Researcher: The target is a hotdog fold thioesterase from Gammaproteobacteria. Where does the starting nanobody sit on it?

Target: MAVDLEEFRQLARVLDMPGRGDHFETLGIRVTDVQRGSVTLQIDYQESLVGNPVSGVIHGGVITTLLDTCCGFSASTLLETLAVTPTIDLRIDYLRPAEPHKPVIAVGEVYHVTRHVLFTRAVAHQGDPSRPVAQAVGNFAQLEPGVFGEFGDNVRQAARSGEGES

Starting nanobody: DVQLVESGGGLVQPGGSLRLSCAASGFTFSDYWMGWFRQAPGKEREFIGSIEPNGGNAFYAVSEKGRFTISRDNSKNTLYLQMNSLRPEDTAVYYCAAYRPSGGYTYQYWGQGTLVTVSS

The two are predicted to dock like this:
């Protein structure tokens, strides 16, 4: 069974609360919509996000973080538990600079699922998703029950081999 | 059998108000970003605004700020455009459109349009 979306929405509301001091609060990332397989995020314009002070254009790394988070949260809504889905890869096409003094919105969607991978895409835009600032395709690990334990077992096995060297 | 059907267009005097509706069927309406566009005779199609699937945030073209309000009722599968302080320049065919990221950055479904004429 997939995660309860209301639990996901409650977690998203906690992430929007001020005073946490983490990277999401520093960037001002807010979750504005949560659906099964699809999450919408928003960043409001802040001078601290500017990469080019002459033009006022925000730093590309902010867009990267927004899209990675959007894709990852979209994938997480399909998991059976509230869990972090590791990013396998993320490809971003930066299509145009974000206009200063306007928010950036990312809308993501899982479009395919296999046993081991959730395939996502997202669009970052400033109100019209057909005129994107950037778009992303991202693949995220879907860990089966016990897969994390298998990964841990492999790490422990490697550690035992290293211990035998002493 | 996806359909988007706009209604509520017609003739209105300058300064008047008009509310357009867009009835959706054949897809899960609450999954889609919805947009309003318009096209005046001889001009390219123009973005008016968009609204999130949950209806929480709407976004507007700068030129339409303050006169137009977009809303949606997911229980009725209906998108709305409230237009106030109408001007002759608002004369156009108005279209609704539906978007999900699975189509890249292209709106996947479009309505047939409803004509709005603003004239004294």

Modeller: Across several strands and the neighbouring loop from target Gly127 to Ser130. Every structure and binding outcome here is a computational prediction, with nothing measured. Numbering runs sequentially along each chain, without an antibody scheme.

Researcher: Is the variant with histidine in place of Ser50 and glutamine in place of Asn54 predicted to bind more strongly than the start?

Modeller: No, far more weakly. In CDR2, Ser50 hydrogen-bonds to target Gly127's backbone, and Asn54 to target Thr32 and Asp33. The variant has no reliable pose. Larger side chains may fit these sites poorly, but neither swap is isolated.

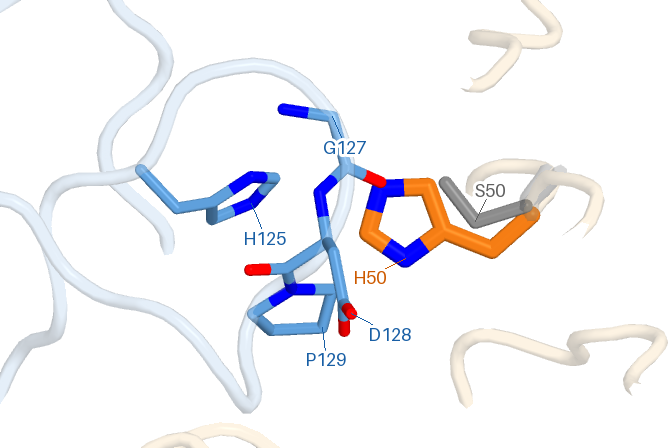
Histidine in place of Ser50, overlaid on the earlier pose near target Gly127 and Asp128, with the old side chain gray, the new orange and target residues blue. Only one of the repeated predictions is pictured each time, with dashes for its possible hydrogen bonds; a bond that most other predictions lack is treated as absent in the text.

Researcher: Classify the effect of leucine in place of Tyr99 with tryptophan in place of Ser102.

Modeller: Predicted binding decreases. In CDR3, leucine keeps tyrosine's contact with target Pro129, while tryptophan trades serine's hydrogen bonds to target Glu109 and Arg121 for packing. Binder Trp33, Glu52 and Pro101 lose contacts, suggesting a disturbed fit.

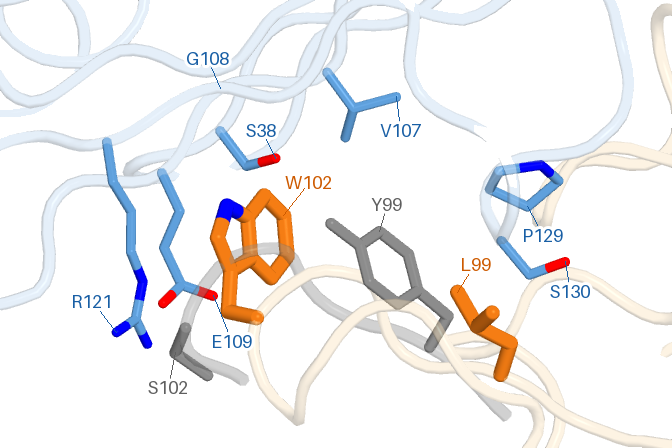
Leucine in place of Tyr99 and tryptophan in place of Ser102, with target Glu109, Arg121 and Pro129.

Researcher: True or false: with proline in place of Tyr105, the nanobody binds less well.

Modeller: True, far less well in the prediction. This CDR3 tyrosine rests against target Pro132 and Gln135. The variant cannot be placed reliably, so the contacts leave the cause open.

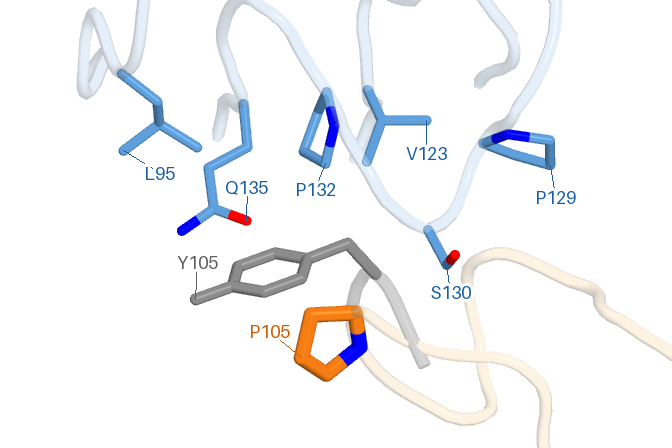
Proline in place of Tyr105, with target Pro132 and Gln135.

Researcher: Rate arginine in place of Ser30 with serine in place of Trp33.

Modeller: Most likely very harmful to predicted binding. In CDR1, Ser30's backbone hydrogen-bonds to target Gln35, and Trp33 covers target Ile105, Val107, His125 and Pro129. No dependable pose emerges. Uncovering that largely nonpolar patch is a plausible cause, though arginine may contribute.

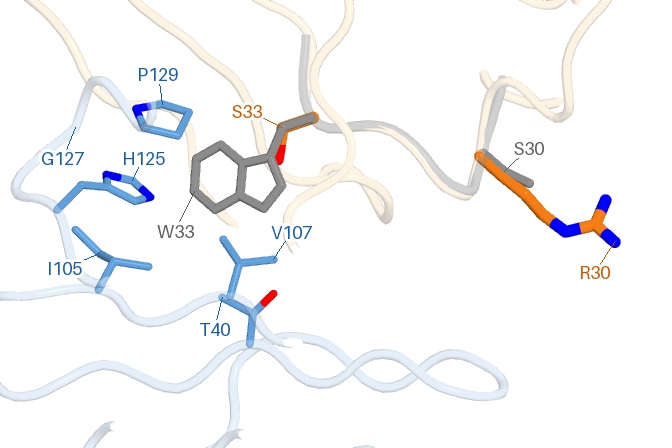
Arginine in place of Ser30 and serine in place of Trp33, overlaid on the earlier pose with target Ile105, Val107 and His125.

Researcher: With histidine in place of Asn54 and arginine in place of Ser102, does it attach better?

Modeller: No, about as before in the model, so the start remains the current lead. Arginine forms a salt bridge with target Glu109, serine's hydrogen-bond partner. Histidine still bonds to target Asp33, but binder positions 52 and 54 let go of target Thr32. Gains and losses may cancel.

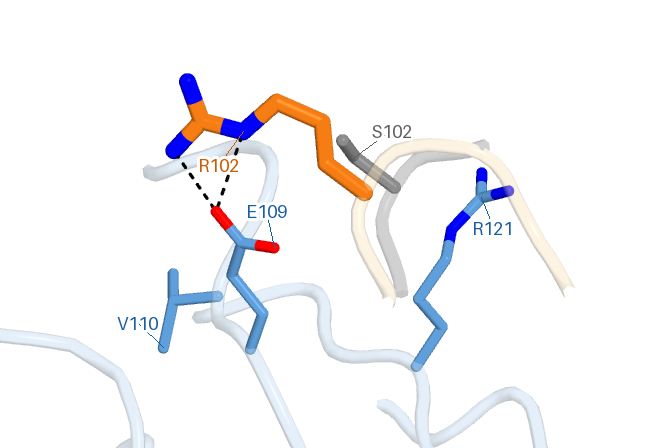
Arginine in place of Ser102, with target Glu109 and Arg121.

Researcher: Is serine in place of Asp31 predicted to strengthen binding?

Modeller: Yes, and this variant becomes the current lead. Either CDR1 residue only grazes target Gln35, so contacts do not explain the gain. Shedding a negative charge might help at a site bearing several acidic residues.

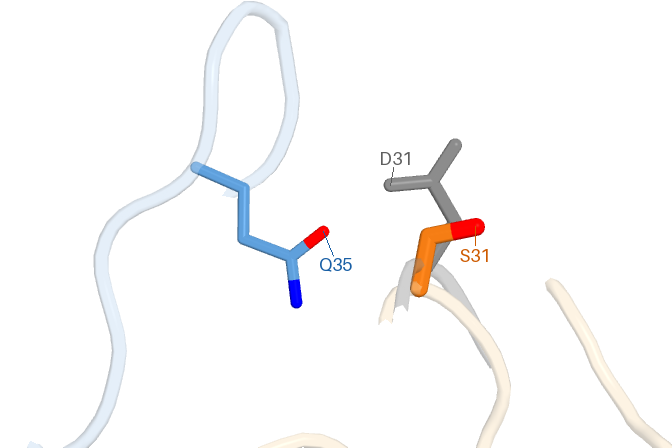
Serine in place of Asp31, with target Gln35.

Researcher: Classify glutamine in place of Glu52 together with proline in place of Tyr105.

Modeller: Predicted binding increases, and both swaps join Ser31 in the current lead. Glutamine keeps the CDR2 hydrogen bond to target Thr32 and also bonds to its backbone; an amide can donate where a carboxylate cannot. Proline gives up tyrosine's broad contact, merely brushing target Pro129 and Ser130, while binder Tyr99 reaches target Val123. Since this proline fares badly alone in the starting design, its effect seems to depend on the surrounding sequence.

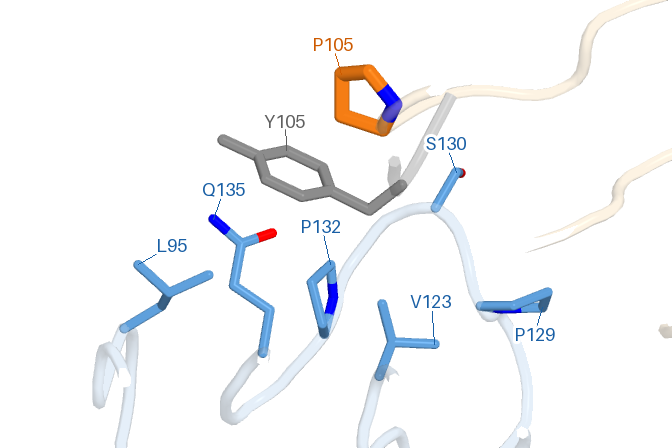
Proline in place of Tyr105, with target Pro129, Ser130 and Pro132.

Researcher: True or false: valine in place of Phe59 binds less well than the current lead.

Modeller: True, modelled binding is much weaker. The CDR2 ring lies against target Ile105 and Gly127, whereas valine reaches only Gly127, probably being too short to cover the hydrophobic isoleucine. Hydrogen bonds elsewhere also disappear, including binder Tyr107's to target Asp128.

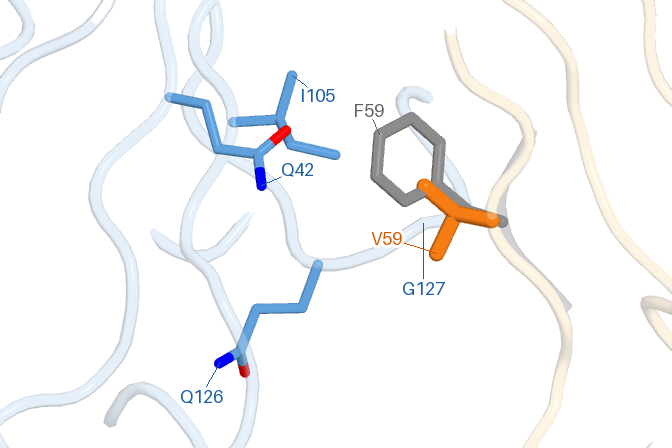
Valine in place of Phe59, with target Ile105 and Gly127.

Researcher: Rate arginine in place of Asn54 with asparagine in place of Tyr107.

Modeller: Strongly harmful, by prediction. Arginine loses the hydrogen bonds to target Thr32 and Asp33 and approaches target Arg9, which may repel it. In CDR3, Tyr107 bonds to target Asp128 and leans on Pro129 and Ser130, while the shorter asparagine finds no lasting partner. Either swap could be responsible.

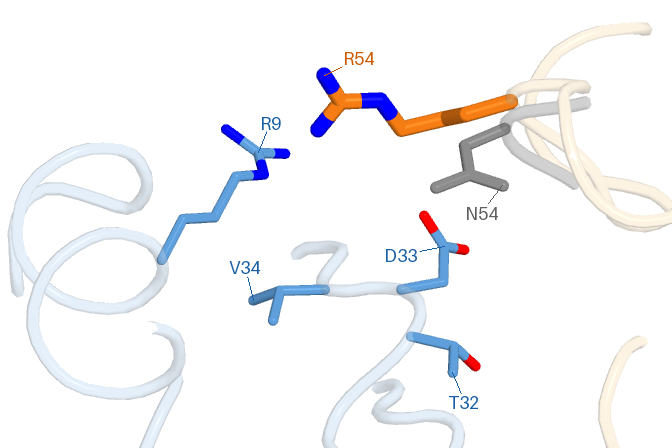
Arginine in place of Asn54, with target Arg9, Thr32 and Asp33.

Researcher: Does it attach better with phenylalanine in place of Asn54 and proline in place of Ser102?

Modeller: No, it is expected to attach less well. Phenylalanine touches target Asp33 and Gln35 without asparagine's hydrogen bonds. Proline meets target Arg121 but gives up serine's bonds to target Glu109. The new packing apparently fails to repay those polar losses.

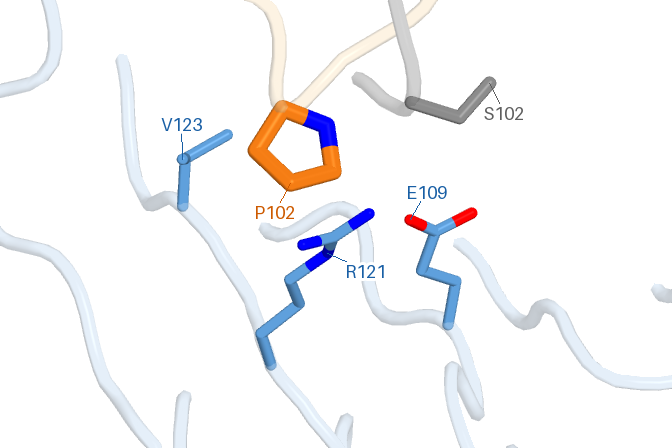
Proline in place of Ser102, with target Glu109 and Arg121 and the old binder overlaid on the new pose.

Researcher: Is isoleucine in place of Tyr99 with proline in place of Ser102 predicted to bind more strongly?

Modeller: Yes, and both enter the current lead. Isoleucine keeps target Pro129 and exchanges Val123 for Ser130. Proline now nestles against target Val107 to Glu109 and Arg121 to Val123. That broad fit may outweigh losing serine's hydrogen bonds and binder Arg100's salt bridge to target Glu109. Unlike the preceding variant, this one also retains Asn54, so neither swap earns the credit alone.

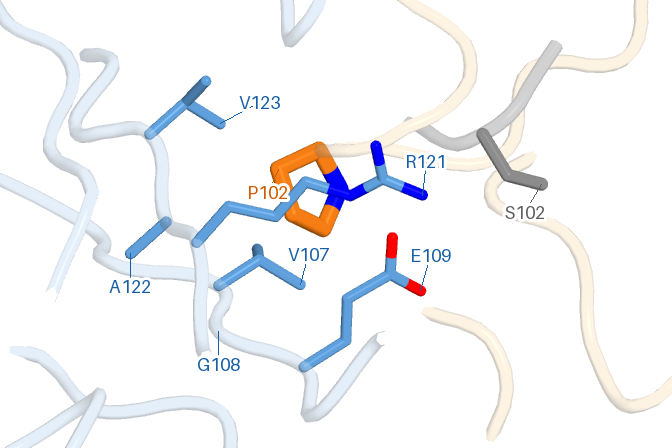
Proline in place of Ser102, with target Val107 to Glu109 and Arg121 to Val123, the old binder overlaid on the new pose.

Researcher: Classify methionine in place of Trp33.

Modeller: Computed binding is greatly decreased. Methionine retains target His125 and Pro129 but misses Ile105 and Val107, and contacts slip in CDR2 and CDR3. This lone swap suggests that hydrophobicity is insufficient without tryptophan's broad, flat ring.

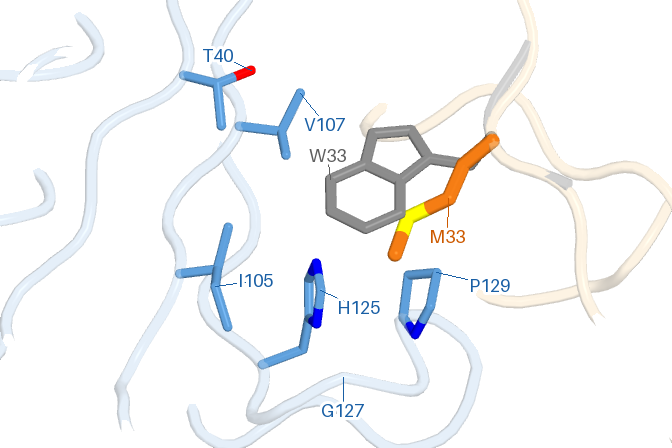
Methionine in place of Trp33, with target Ile105, Val107, His125 and Pro129.

Researcher: True or false: phenylalanine in place of Ile99 weakens binding.

Modeller: True, and the predicted drop is large. Phenylalanine keeps target Pro129 but loses Ser130, and binder Gly103's backbone bond to target Glu109 goes. A ring may fit this version of CDR3 poorly, although earlier leads accommodate tyrosine here.

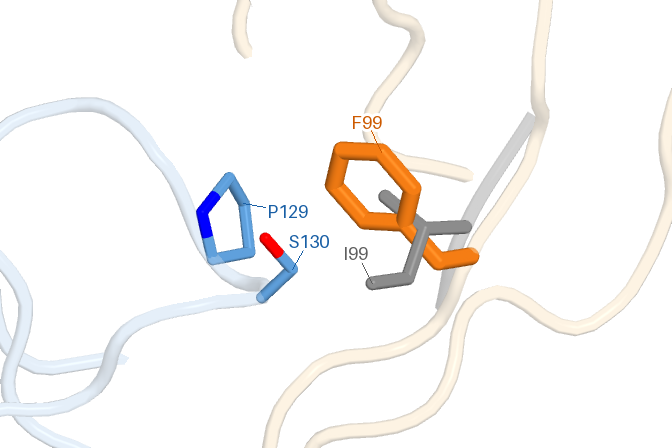
Phenylalanine in place of Ile99, with target Pro129 and Ser130.

Researcher: Rate serine in place of Asn57 with histidine in place of Tyr107.

Modeller: Very harmful, as modelled. Asn57 in CDR2 hydrogen-bonds to target Gln42, and Tyr107 to target Asp128. Neither replacement holds a consistent contact, perhaps because both are shorter. Their shares of the loss cannot be separated.

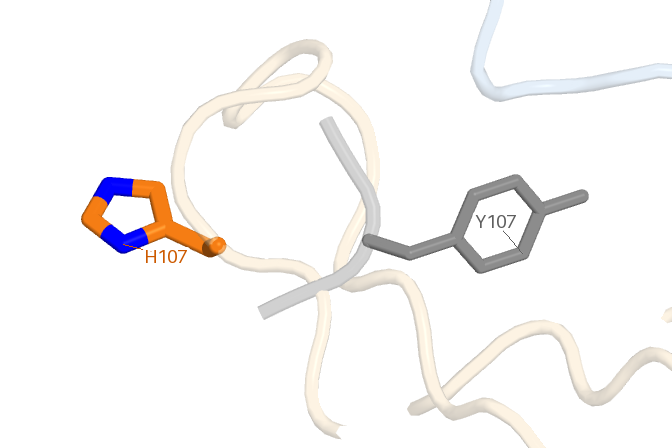
Histidine in place of Tyr107, with the old binder overlaid on the new pose and no target residue close enough to draw.

Researcher: With arginine in place of Trp33 and glutamine in place of Ser50, does it attach better?

Modeller: No, predicted attachment is far poorer, with no trustworthy pose. Arginine would bring charge to tryptophan's largely nonpolar patch, and glutamine may be too long for serine's bond to target Gly127.

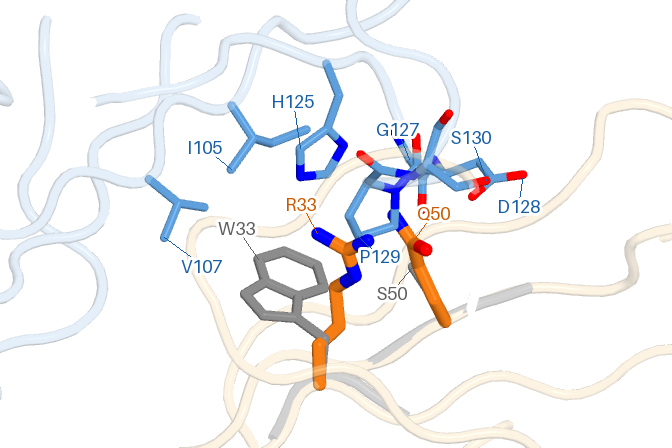
Arginine in place of Trp33 and glutamine in place of Ser50, overlaid on the earlier pose with target Ile105, Val107 and Gly127.

Researcher: Which design is best overall?

Modeller: The one carrying Ser31, Gln52, Ile99, Pro102 and Pro105. It is predicted to bind far better than the start, with a confidently modelled interface.

Its sequence: DVQLVESGGGLVQPGGSLRLSCAASGFTFSSYWMGWFRQAPGKEREFIGSIQPNGGNAFYAVSEKGRFTISRDNSKNTLYLQMNSLRPEDTAVYYCAAIRPPGGPTYQYWGQGTLVTVSS

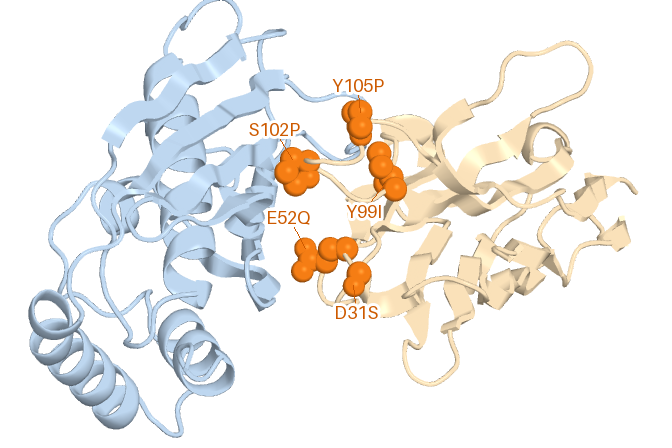
The final complex, with the target pale blue, the binder pale orange and side chains that differ from the start as orange spheres.

Researcher: What does this target want from a binder?

Modeller: The predictions favor broad aromatic cover: binder Trp33 over target Ile105, Val107, His125 and Pro129, and binder Phe59 beside target Ile105. In CDR3 they favor branched Ile99 against the target's loop, paired with compact Pro102 against its strands.

Around that core, they favor neutral hydrogen-bonding side chains: Ser50 to target Gly127, Gln52 and Asn54 to target Thr32, Asn54 to target Asp33, Asn57 to target Gln42, and Tyr107 to target Asp128. That evidence comes from paired swaps, whereas serine's advantage over aspartate at binder position 31 stands alone.

They disfavor shrinking binder residues 33 or 59, phenylalanine at 99 alongside Pro102, and probably positive charge near target Arg9. Prolines at binder positions 102 and 105 each appear in both gains and losses, so the predictions favor them only with suitable accompanying swaps.